Researcher: The surface this antibody Fv covers is a largely hydrophobic patch of helix, strand and loop with a polar rim, on a DUF4440 domain-containing protein from Cytophagales.

The target: MPTTATSIRDEIRRANDTFEASFARGDSAAIARLYTDGGVVLPTGMEPIQGTAGIQAFWQGAMEMGIKQVKLKTREVEELEDTAIELGNYTLFAGNGQQIDQGKYMVVWKEQGGHWKLHQDIWNTNIPAAS

The starting antibody: VH: QVQLQQPGAELVKPGASVKLSCKASGYTSTWPWMNWVKQRPGQGLEWIGNVLLLSGYTNYNEKFKNKATLTVDTSSSTAYMQLSSLTSDDSAFYYCVRKDLLHSFYWGQGTLVTVSA VL: EIVMTQAAPSVPVTPGESVSISCRSSKSLLDGNGYASLNWFLQRPGQSPQLLIYRASDRASGVPDRFSGSGSETAFTLRTSRVEAEDVGVYYCMQNLQLPYTFGSGTKLELK

A model of the two together, with the target as the first chain:
């Protein structure tokens, strides 16, 4: 039986590759377009940020604070009809290539306009907090 | 609720070093940066550098790279700035300033460093 | 490095007057999204600076609506529509587009 469809894991990898490349070139607009129109990011210490303009401003702020490269590694993907749940690890780097954060994320993916896009995006660091 | 505690004053002799502290409390945040700013009495503001409280990663204004050393003790949420080889030009207020993502700027009360023989 | 210029070192005012304070940058402060990375701080006598305006025009939380900011790219203005006694102090513009962050030299608002 011939396989003619791209797997959800392959689409997620391609979207994450685009996320990484866009971040490396400072293109927060391109990053925001990877989210659904009603997409949400859920960062530590902030209220949820919803929508393209807010998400763009958030990632732009991260770039301006000195985060210049992101690496995303998918660990698991569970597909549930029109929804997929990705668990993964992230690493953040400064402009000189030095690692400055490492953690894990969960992304709820939705199909929009024939493309899988980030719908809900939450992460937290593996670096122990001060106590 | 964000609080930045700095000692009020330090009196030091020329040629010595001083280590200024800034203790942060009252919040958690994604990628918390602590900035340090110099203000000579009656004069303007100069950015010295910053440190990421999470990992200790630093950026320096080139003007201060050989004067200031920024560190962090993550267990106590305390940022430090060591000033070396002090001269009268180093007499100033030194502020810590918390910058979170987007638009948060929270200033400590400042530490007045006086370099006097 | 981006040079920030506040040409007026002081502005005398009478309470109730409207006043404008100018700031210029040596390079465009527009980020990749078209927002200006320009902040205004007020330092009252004996106090640390307080954020008034970010993104050139957005008021910080708790800042009275008599304060407003305008401008784009390289030329910026802070305005207060009715000066009160608590508005006395030194106003600094600052860019946070790129490191090193840089401040203007300050403009002192003085009661006449």
């Amino acid at each position: 039986m011939p396989t003619t469809a791209t797997s959800i894991r392959d689409e997620i990898r391609r979207a994450n590759d685009t996320f990484e490349a866009s971040f490396a070139r400072g293109d927060s607009a391109a990053i925001a377009r990877l989210y659904t129109d009603g997409g949400v990011v859920l960062p530590t210490g902030m209220e949820p940020i919803q929508g393209t303009a807010g998400i763009q401003a958030f990632w732009q702020g991260a770039m301006e604070m000195g985060i210049k490269q992101v690496k995303l590694k998918t660990r698991e993907v569970e597909e549930l009809e029109d929804t997929a749940i990705e668990l993964g690890n992230y690493t953040l780097f400064a402009g000189n290539g030095q690692q400055i954060d490492q953690g894990k994320y969960m992304v709820v993916w939705k199909e929009q306009g024939g493309h899988w896009k980030l719908h809900q995006d939450i992460w937290n660091t593996n670096i122990p907090a001060a106590s | 609720q964000v609080q930045l505690q700095q000692p009020g004053a330090e009196l030091v002799k020329p040629g010595a070093s001083v280590k200024l502290s800034c203790k942060a409390s009252g919040y958690t945040s994604t990628w918390p940066w602590m900035n340090w700013v110099k203000q000579r009495p009656g004069q303007g503001l100069e950015w010295i550098g910053n440190v990421l409280l999470l990992s200790g990663y630093t950026n320096y204004n080139e003007k201060f790279k050989n004067k200031a050393t920024l560190t962090v003790d993550t267990s106590s949420s305390t940022a430090y700035m060591q000033l070396s080889s002090l001269t009268s030009d180093d007499s100033a207020f030194y502020y810590c300033v918390r910058k979170d993502l987007l638009h948060s700027f929270y200033w400590g009360q400042g530490t007045l460093v006086t370099v006097s023989a | 490095e981006i040079v920030m210029t506040q040409a007026a070192p002081s502005v005398p005012v009478t309470p109730g007057e409207s006043v404008s304070i100018s700031c210029r940058s040596s390079k465009s402060l527009l980020d990749g999204n078209g927002y200006a990375s320009l902040n205004w701080f007020l330092q009252r006598p004996g106090q640390s600076p307080q954020l008034l305006i970010y993104r050139a025009s957005d008021r910080a939380s708790g800042v009275p609506d008599r304060f407003s900011g305008s401008g784009s790219e390289t030329a910026f203005t802070l305005r207060t529509s009715r000066v009160e006694a608590e508005d006395v102090g030194v106003y600094y513009c600052m860019q946070n587009l790129q490191l090193p962050y840089t401040f203007g030299s300050g403009t002192k608002l003085e009661l006449k």

Modeller: The structures and binding changes here are computational predictions, with no measurement to confirm them. Numbering runs sequentially along each chain, and each step builds on the parent, the best design so far.

Researcher: If the binder carries heavy-chain W31I with light-chain S37M and L97Y, does its binding get stronger?

Modeller: No, it is predicted to weaken greatly. Heavy-chain W31, in CDR-H1, nestles among target F58, W59, A62, I67 and L92 and hydrogen-bonds to D101, while neither light-chain residue has a steady contact. The variant cannot be placed reliably on the target. Isoleucine may underfill the pocket, but this step cannot separate the three substitutions.

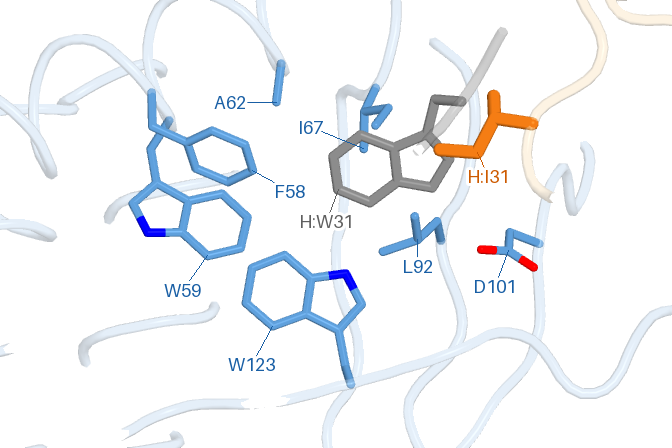
Heavy-chain W31I near target F58, W59 and D101, with the old side chain gray, the new one orange and target residues blue. Only one of the repeated predictions is pictured each time, with dashes for its possible hydrogen bonds; only those that persist from model to model count as bonds in the text.

Researcher: Does the heavy-chain T30R variant bind better or worse than the parent?

Modeller: Much worse; predicted binding drops. Heavy-chain T30 hydrogen-bonds to the backbone of target T44, partly through its own backbone. With arginine, no dependable binding arrangement emerges. Such a close approach between loops probably leaves little room for a long, charged side chain.

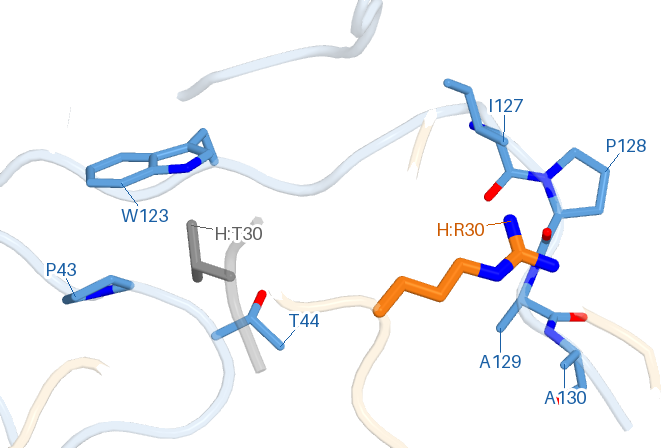
Heavy-chain T30R, overlaid on the parent's pose, near target P43, T44 and I127.

Researcher: Is heavy-chain P32Y an improvement or a regression?

Modeller: A large predicted regression. This proline has no steady target contact, and the variant's placement is uncertain, so contacts don't explain it. Proline may help shape CDR-H1 for its neighbours.

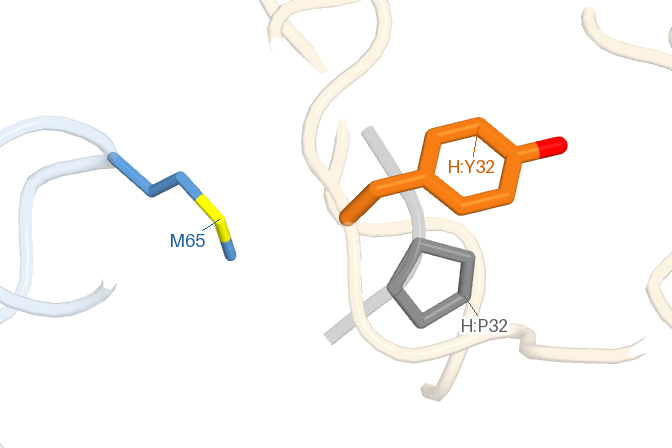
Heavy-chain P32Y beside target M65.

Researcher: Does light-chain S37L favour binding or disfavour it?

Modeller: It favours it in the predictions, and this variant becomes the parent. The CDR-L1 serine has no consistent partner, whereas leucine rests against target E64. Glutamate has a hydrocarbon stem, which a longer nonpolar side chain can plausibly cover. The gain comes even though heavy-chain W33 loses its hydrogen bond to the target M65 backbone.

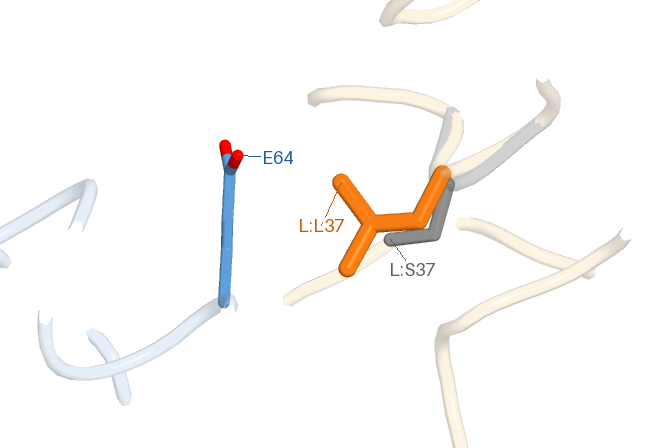
Light-chain S37L beside target E64, with the old binder overlaid on the new pose.

Researcher: Would heavy-chain Y57K strengthen binding?

Modeller: No, modelled binding weakens sharply. This CDR-H2 tyrosine lies against target Q98 and I100 and hydrogen-bonds to Q98. The lysine variant has no trustworthy pose. A flexible, charged chain is presumably a poor replacement for a flat ring offering both packing and a hydroxyl.

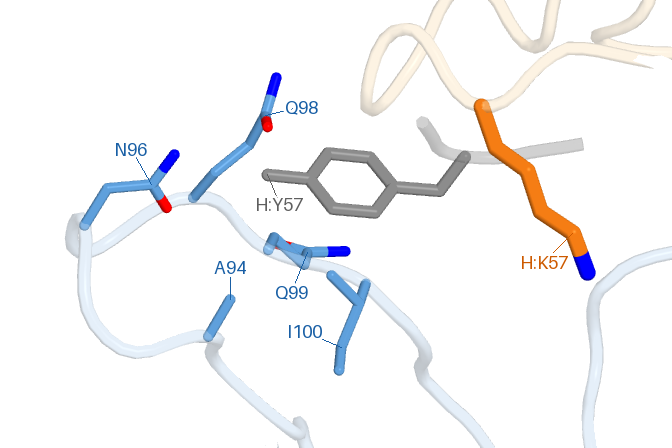
Heavy-chain Y57K near target N96, Q98 and I100.

Researcher: I'm deciding whether to order heavy-chain T30Y. Does it bind better or worse?

Modeller: Far worse, by prediction. In this parent, heavy-chain T30 only grazes target P43, T44 and M65, yet tyrosine leaves the complex poorly defined. Like the arginine result, this suggests that light contact need not mean spare room.

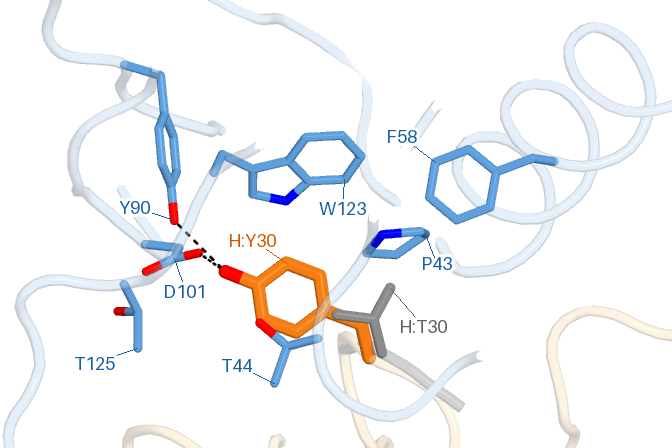
Heavy-chain T30Y near target P43, T44 and F58.

Researcher: Is heavy-chain W31Y an improvement or a regression over the parent?

Modeller: A severe regression in computed binding. The tryptophan fills its hydrophobic pocket, here including target W123, and hydrogen-bonds to D101. Tyrosine gives no convincing placement, so being aromatic is not enough. Its hydroxyl may be costly to bury without a well-positioned partner.

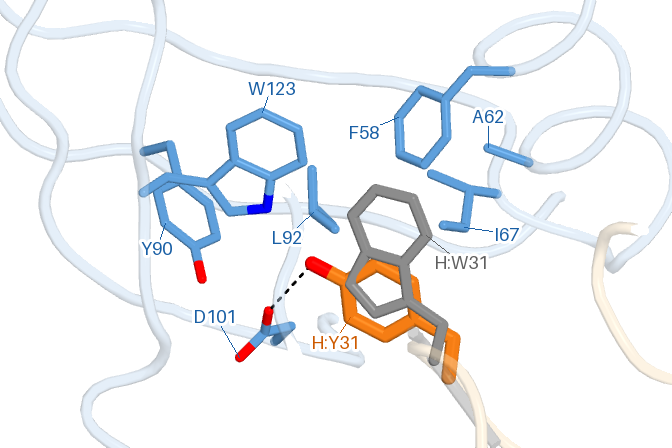
Heavy-chain W31Y among target F58, I67, L92 and D101.

Researcher: Do heavy-chain W31M, K99L and L101P together favour binding?

Modeller: They are predicted to disfavour it. Heavy-chain M31 keeps only target I67 from the tryptophan's partners. In CDR-H3, heavy-chain L99 packs against target M65, where lysine only skims E64 and M65. Heavy-chain P101 retains target F58, G61 and M65 but gives up M46 and A62. The emptier pocket is a plausible cost, though this step isolates no substitution.

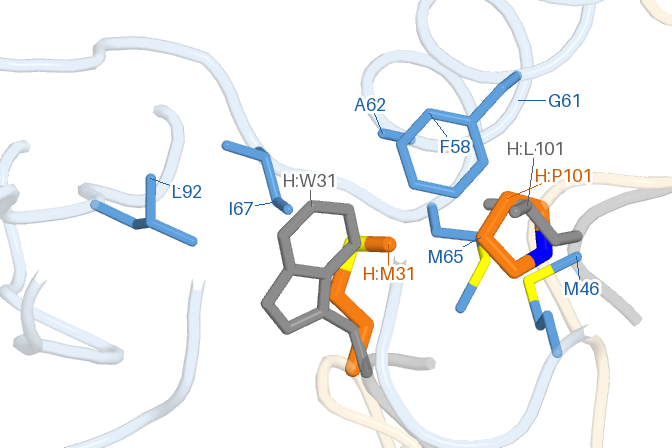
Heavy-chain W31M and L101P near target F58, G61, M65 and I67.

Researcher: With light-chain L37 now present, would heavy-chain T30R make binding stronger?

Modeller: No, it is again expected to weaken greatly. Threonine's glancing contacts with target P43, T44 and M65 give way to an unresolved pose, consistent with arginine being too large here.

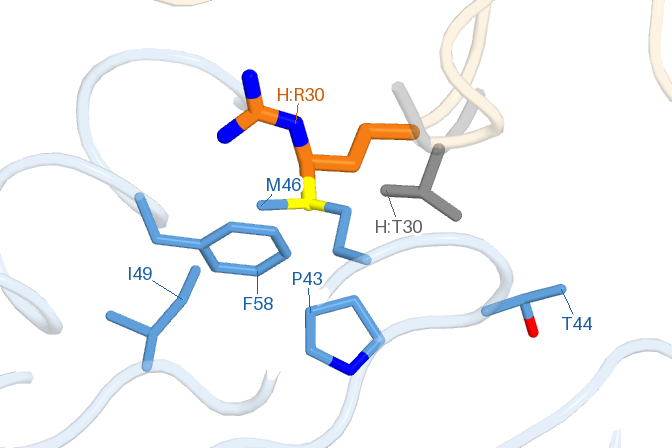
Heavy-chain T30R near target P43, T44 and M46.

Researcher: Does heavy-chain W31L with light-chain N33H and R55N bind better or worse?

Modeller: Much worse in the predictions. Besides the pocket tryptophan, this replaces two polar anchors. Light-chain N33 hydrogen-bonds to the backbone of target G26 and S28 and to the S28 and Q60 side chains. Light-chain R55, in CDR-L2, forms a salt bridge with target E64. The variant has no reliable pose, and any of these substitutions could be responsible.

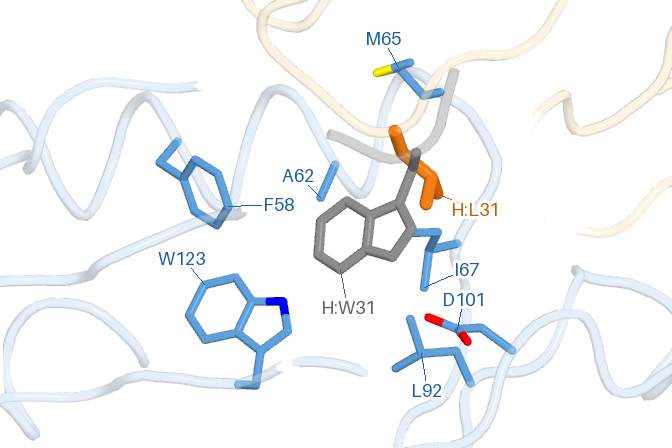
Heavy-chain W31L, overlaid on the parent's pose, among target F58, I67 and L92.

Researcher: Is heavy-chain L101P alone an improvement or a regression?

Modeller: A large predicted improvement, and it joins the parent. Proline keeps leucine's contacts with target F58, G61, A62 and M65, dropping M46. Elsewhere, heavy-chain S55 gains a hydrogen bond to the target I100 backbone, heavy-chain Y57 gains one to target N96, and heavy-chain K99 settles against target M65. The compact ring may steady CDR-H3 and let the antibody sit closer to the helix. The earlier combination containing it therefore probably suffers from its other substitutions.

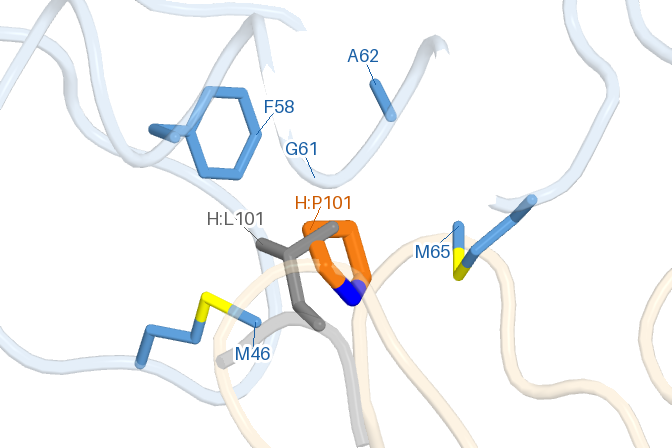
Heavy-chain L101P against target F58, G61, A62 and M65.

Researcher: Does light-chain R55N by itself favour binding or disfavour it?

Modeller: It strongly disfavours modelled binding. The salt bridge to target E64 dwindles to a faint touch, as expected of a shorter, neutral side chain. Heavy-chain K99 also loses target M65, and heavy-chain P101 loses target A62, so the charge pair may help seat CDR-H3 too.

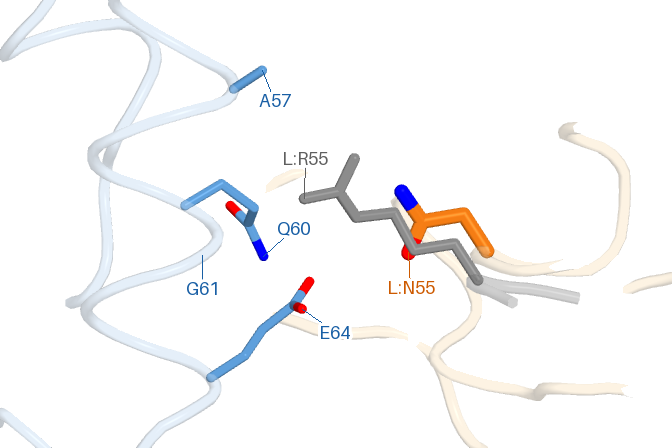
Light-chain R55N near target Q60 and E64.

Researcher: If the proline-bearing parent carries heavy-chain T30R, does binding strengthen?

Modeller: No, predicted binding falls steeply. Here threonine packs against target P43 and hydrogen-bonds to the T44 backbone. Arginine again leaves no credible placement, so the apparent size limit persists across parents.

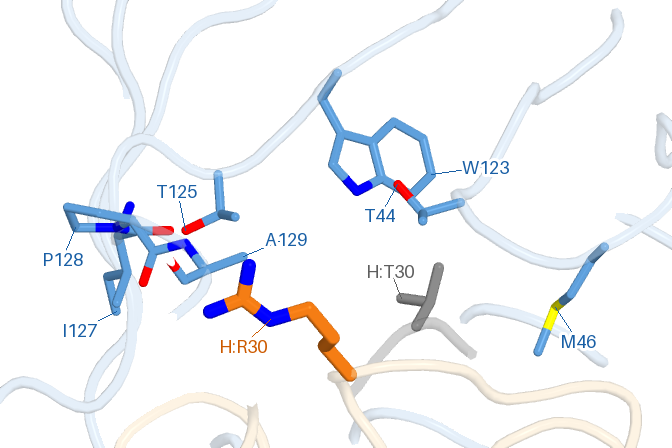
Heavy-chain T30R, overlaid on the parent's pose, near target T44, W123 and T125.

Researcher: What about heavy-chain W31F and L52F with light-chain G32S: better or worse?

Modeller: Better; predicted binding improves, and all three carry forward. Heavy-chain F31 packs against target F58, A62, I67, L92 and now M65, giving up W59, W123 and the D101 hydrogen bond. Unlike tyrosine, it has no hydroxyl to bury. Heavy-chain F52, in CDR-H2, covers target I100, which leucine hardly reaches. Light-chain S32, in CDR-L1, hydrogen-bonds to the backbone of target R25 and G26, which glycine only brushes.

Heavy-chain S55 also gains packing on target I100, while heavy-chain L54, P101 and L102 lose target D101, A62 and F58, respectively. No single substitution can take the credit.

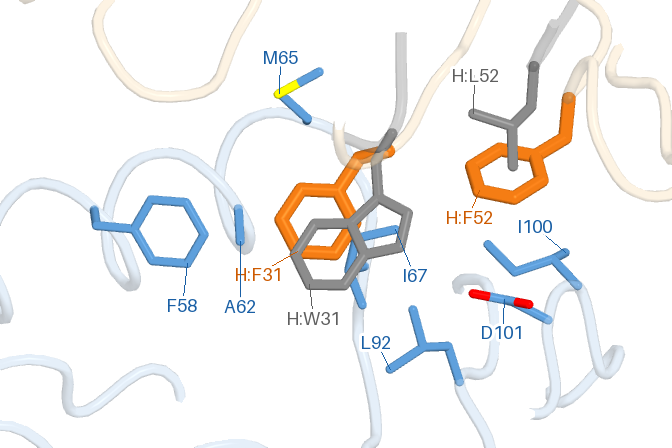
Heavy-chain W31F and L52F near target F58, I67, L92 and I100.

Researcher: Is heavy-chain P101M an improvement or a regression?

Modeller: A major computed regression. Methionine touches target M46, F58, G61 and M65, as proline does in this parent, and adds A62. However, heavy-chain K99 loses target M65 and heavy-chain L102 loses target A57. Since both leucine and methionine trail proline, loop shape seems to matter more here than reach.

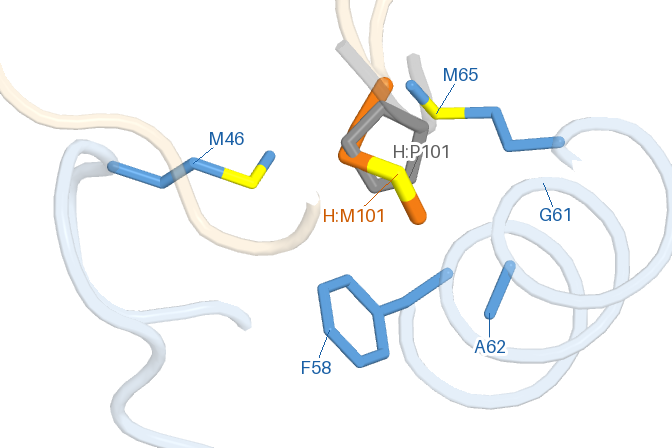
Heavy-chain P101M against target M46, F58, A62 and M65.

Researcher: Which design is best overall?

Modeller: The one with heavy-chain W31F, L52F and L101P and light-chain G32S and S37L. It is predicted to bind far better than the start, with a confidently modelled interface.

Its sequence: VH: QVQLQQPGAELVKPGASVKLSCKASGYTSTFPWMNWVKQRPGQGLEWIGNVFLLSGYTNYNEKFKNKATLTVDTSSSTAYMQLSSLTSDDSAFYYCVRKDPLHSFYWGQGTLVTVSA VL: EIVMTQAAPSVPVTPGESVSISCRSSKSLLDSNGYALLNWFLQRPGQSPQLLIYRASDRASGVPDRFSGSGSETAFTLRTSRVEAEDVGVYYCMQNLQLPYTFGSGTKLELK

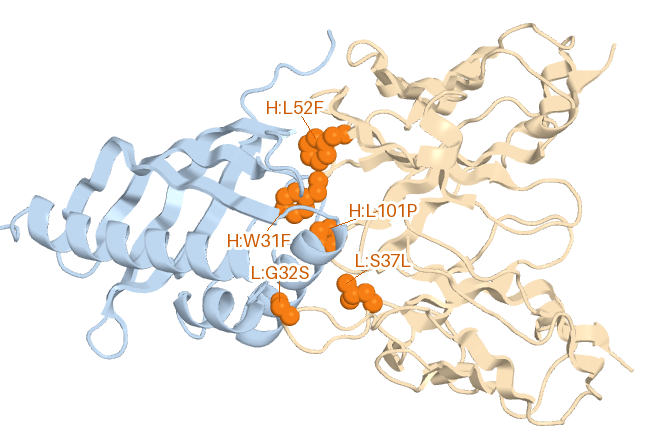
The whole final complex, with the target pale blue, the binder pale orange and side chains that differ from the start as orange spheres.

Researcher: What does this target want from a binder?

Modeller: The predictions favour a closely fitted hydrophobic centre. Heavy-chain position 31 suits phenylalanine or tryptophan in the pocket around target F58, I67 and L92, and heavy-chain 101 suits proline against the helix. Heavy-chain T30 keeps a small side chain beside the target T44 backbone, while aromatic heavy-chain Y57 and F52 cover target I100.

At the rim, they favour a positive charge at light-chain 55 and leucine at light-chain 37, both meeting target E64. Small polar light-chain S32 and N33 supply hydrogen bonds around target G26, though the evidence for them, as for both new phenylalanines, comes only from combined substitutions.

They argue against bulk at heavy-chain 30, tyrosine at heavy-chain 31 or 32, lysine at heavy-chain 57, longer flexible side chains at heavy-chain 101, and losing the salt bridge to target E64. Nonaromatic residues at heavy-chain 31 also look unfavourable, although they appear only alongside other substitutions.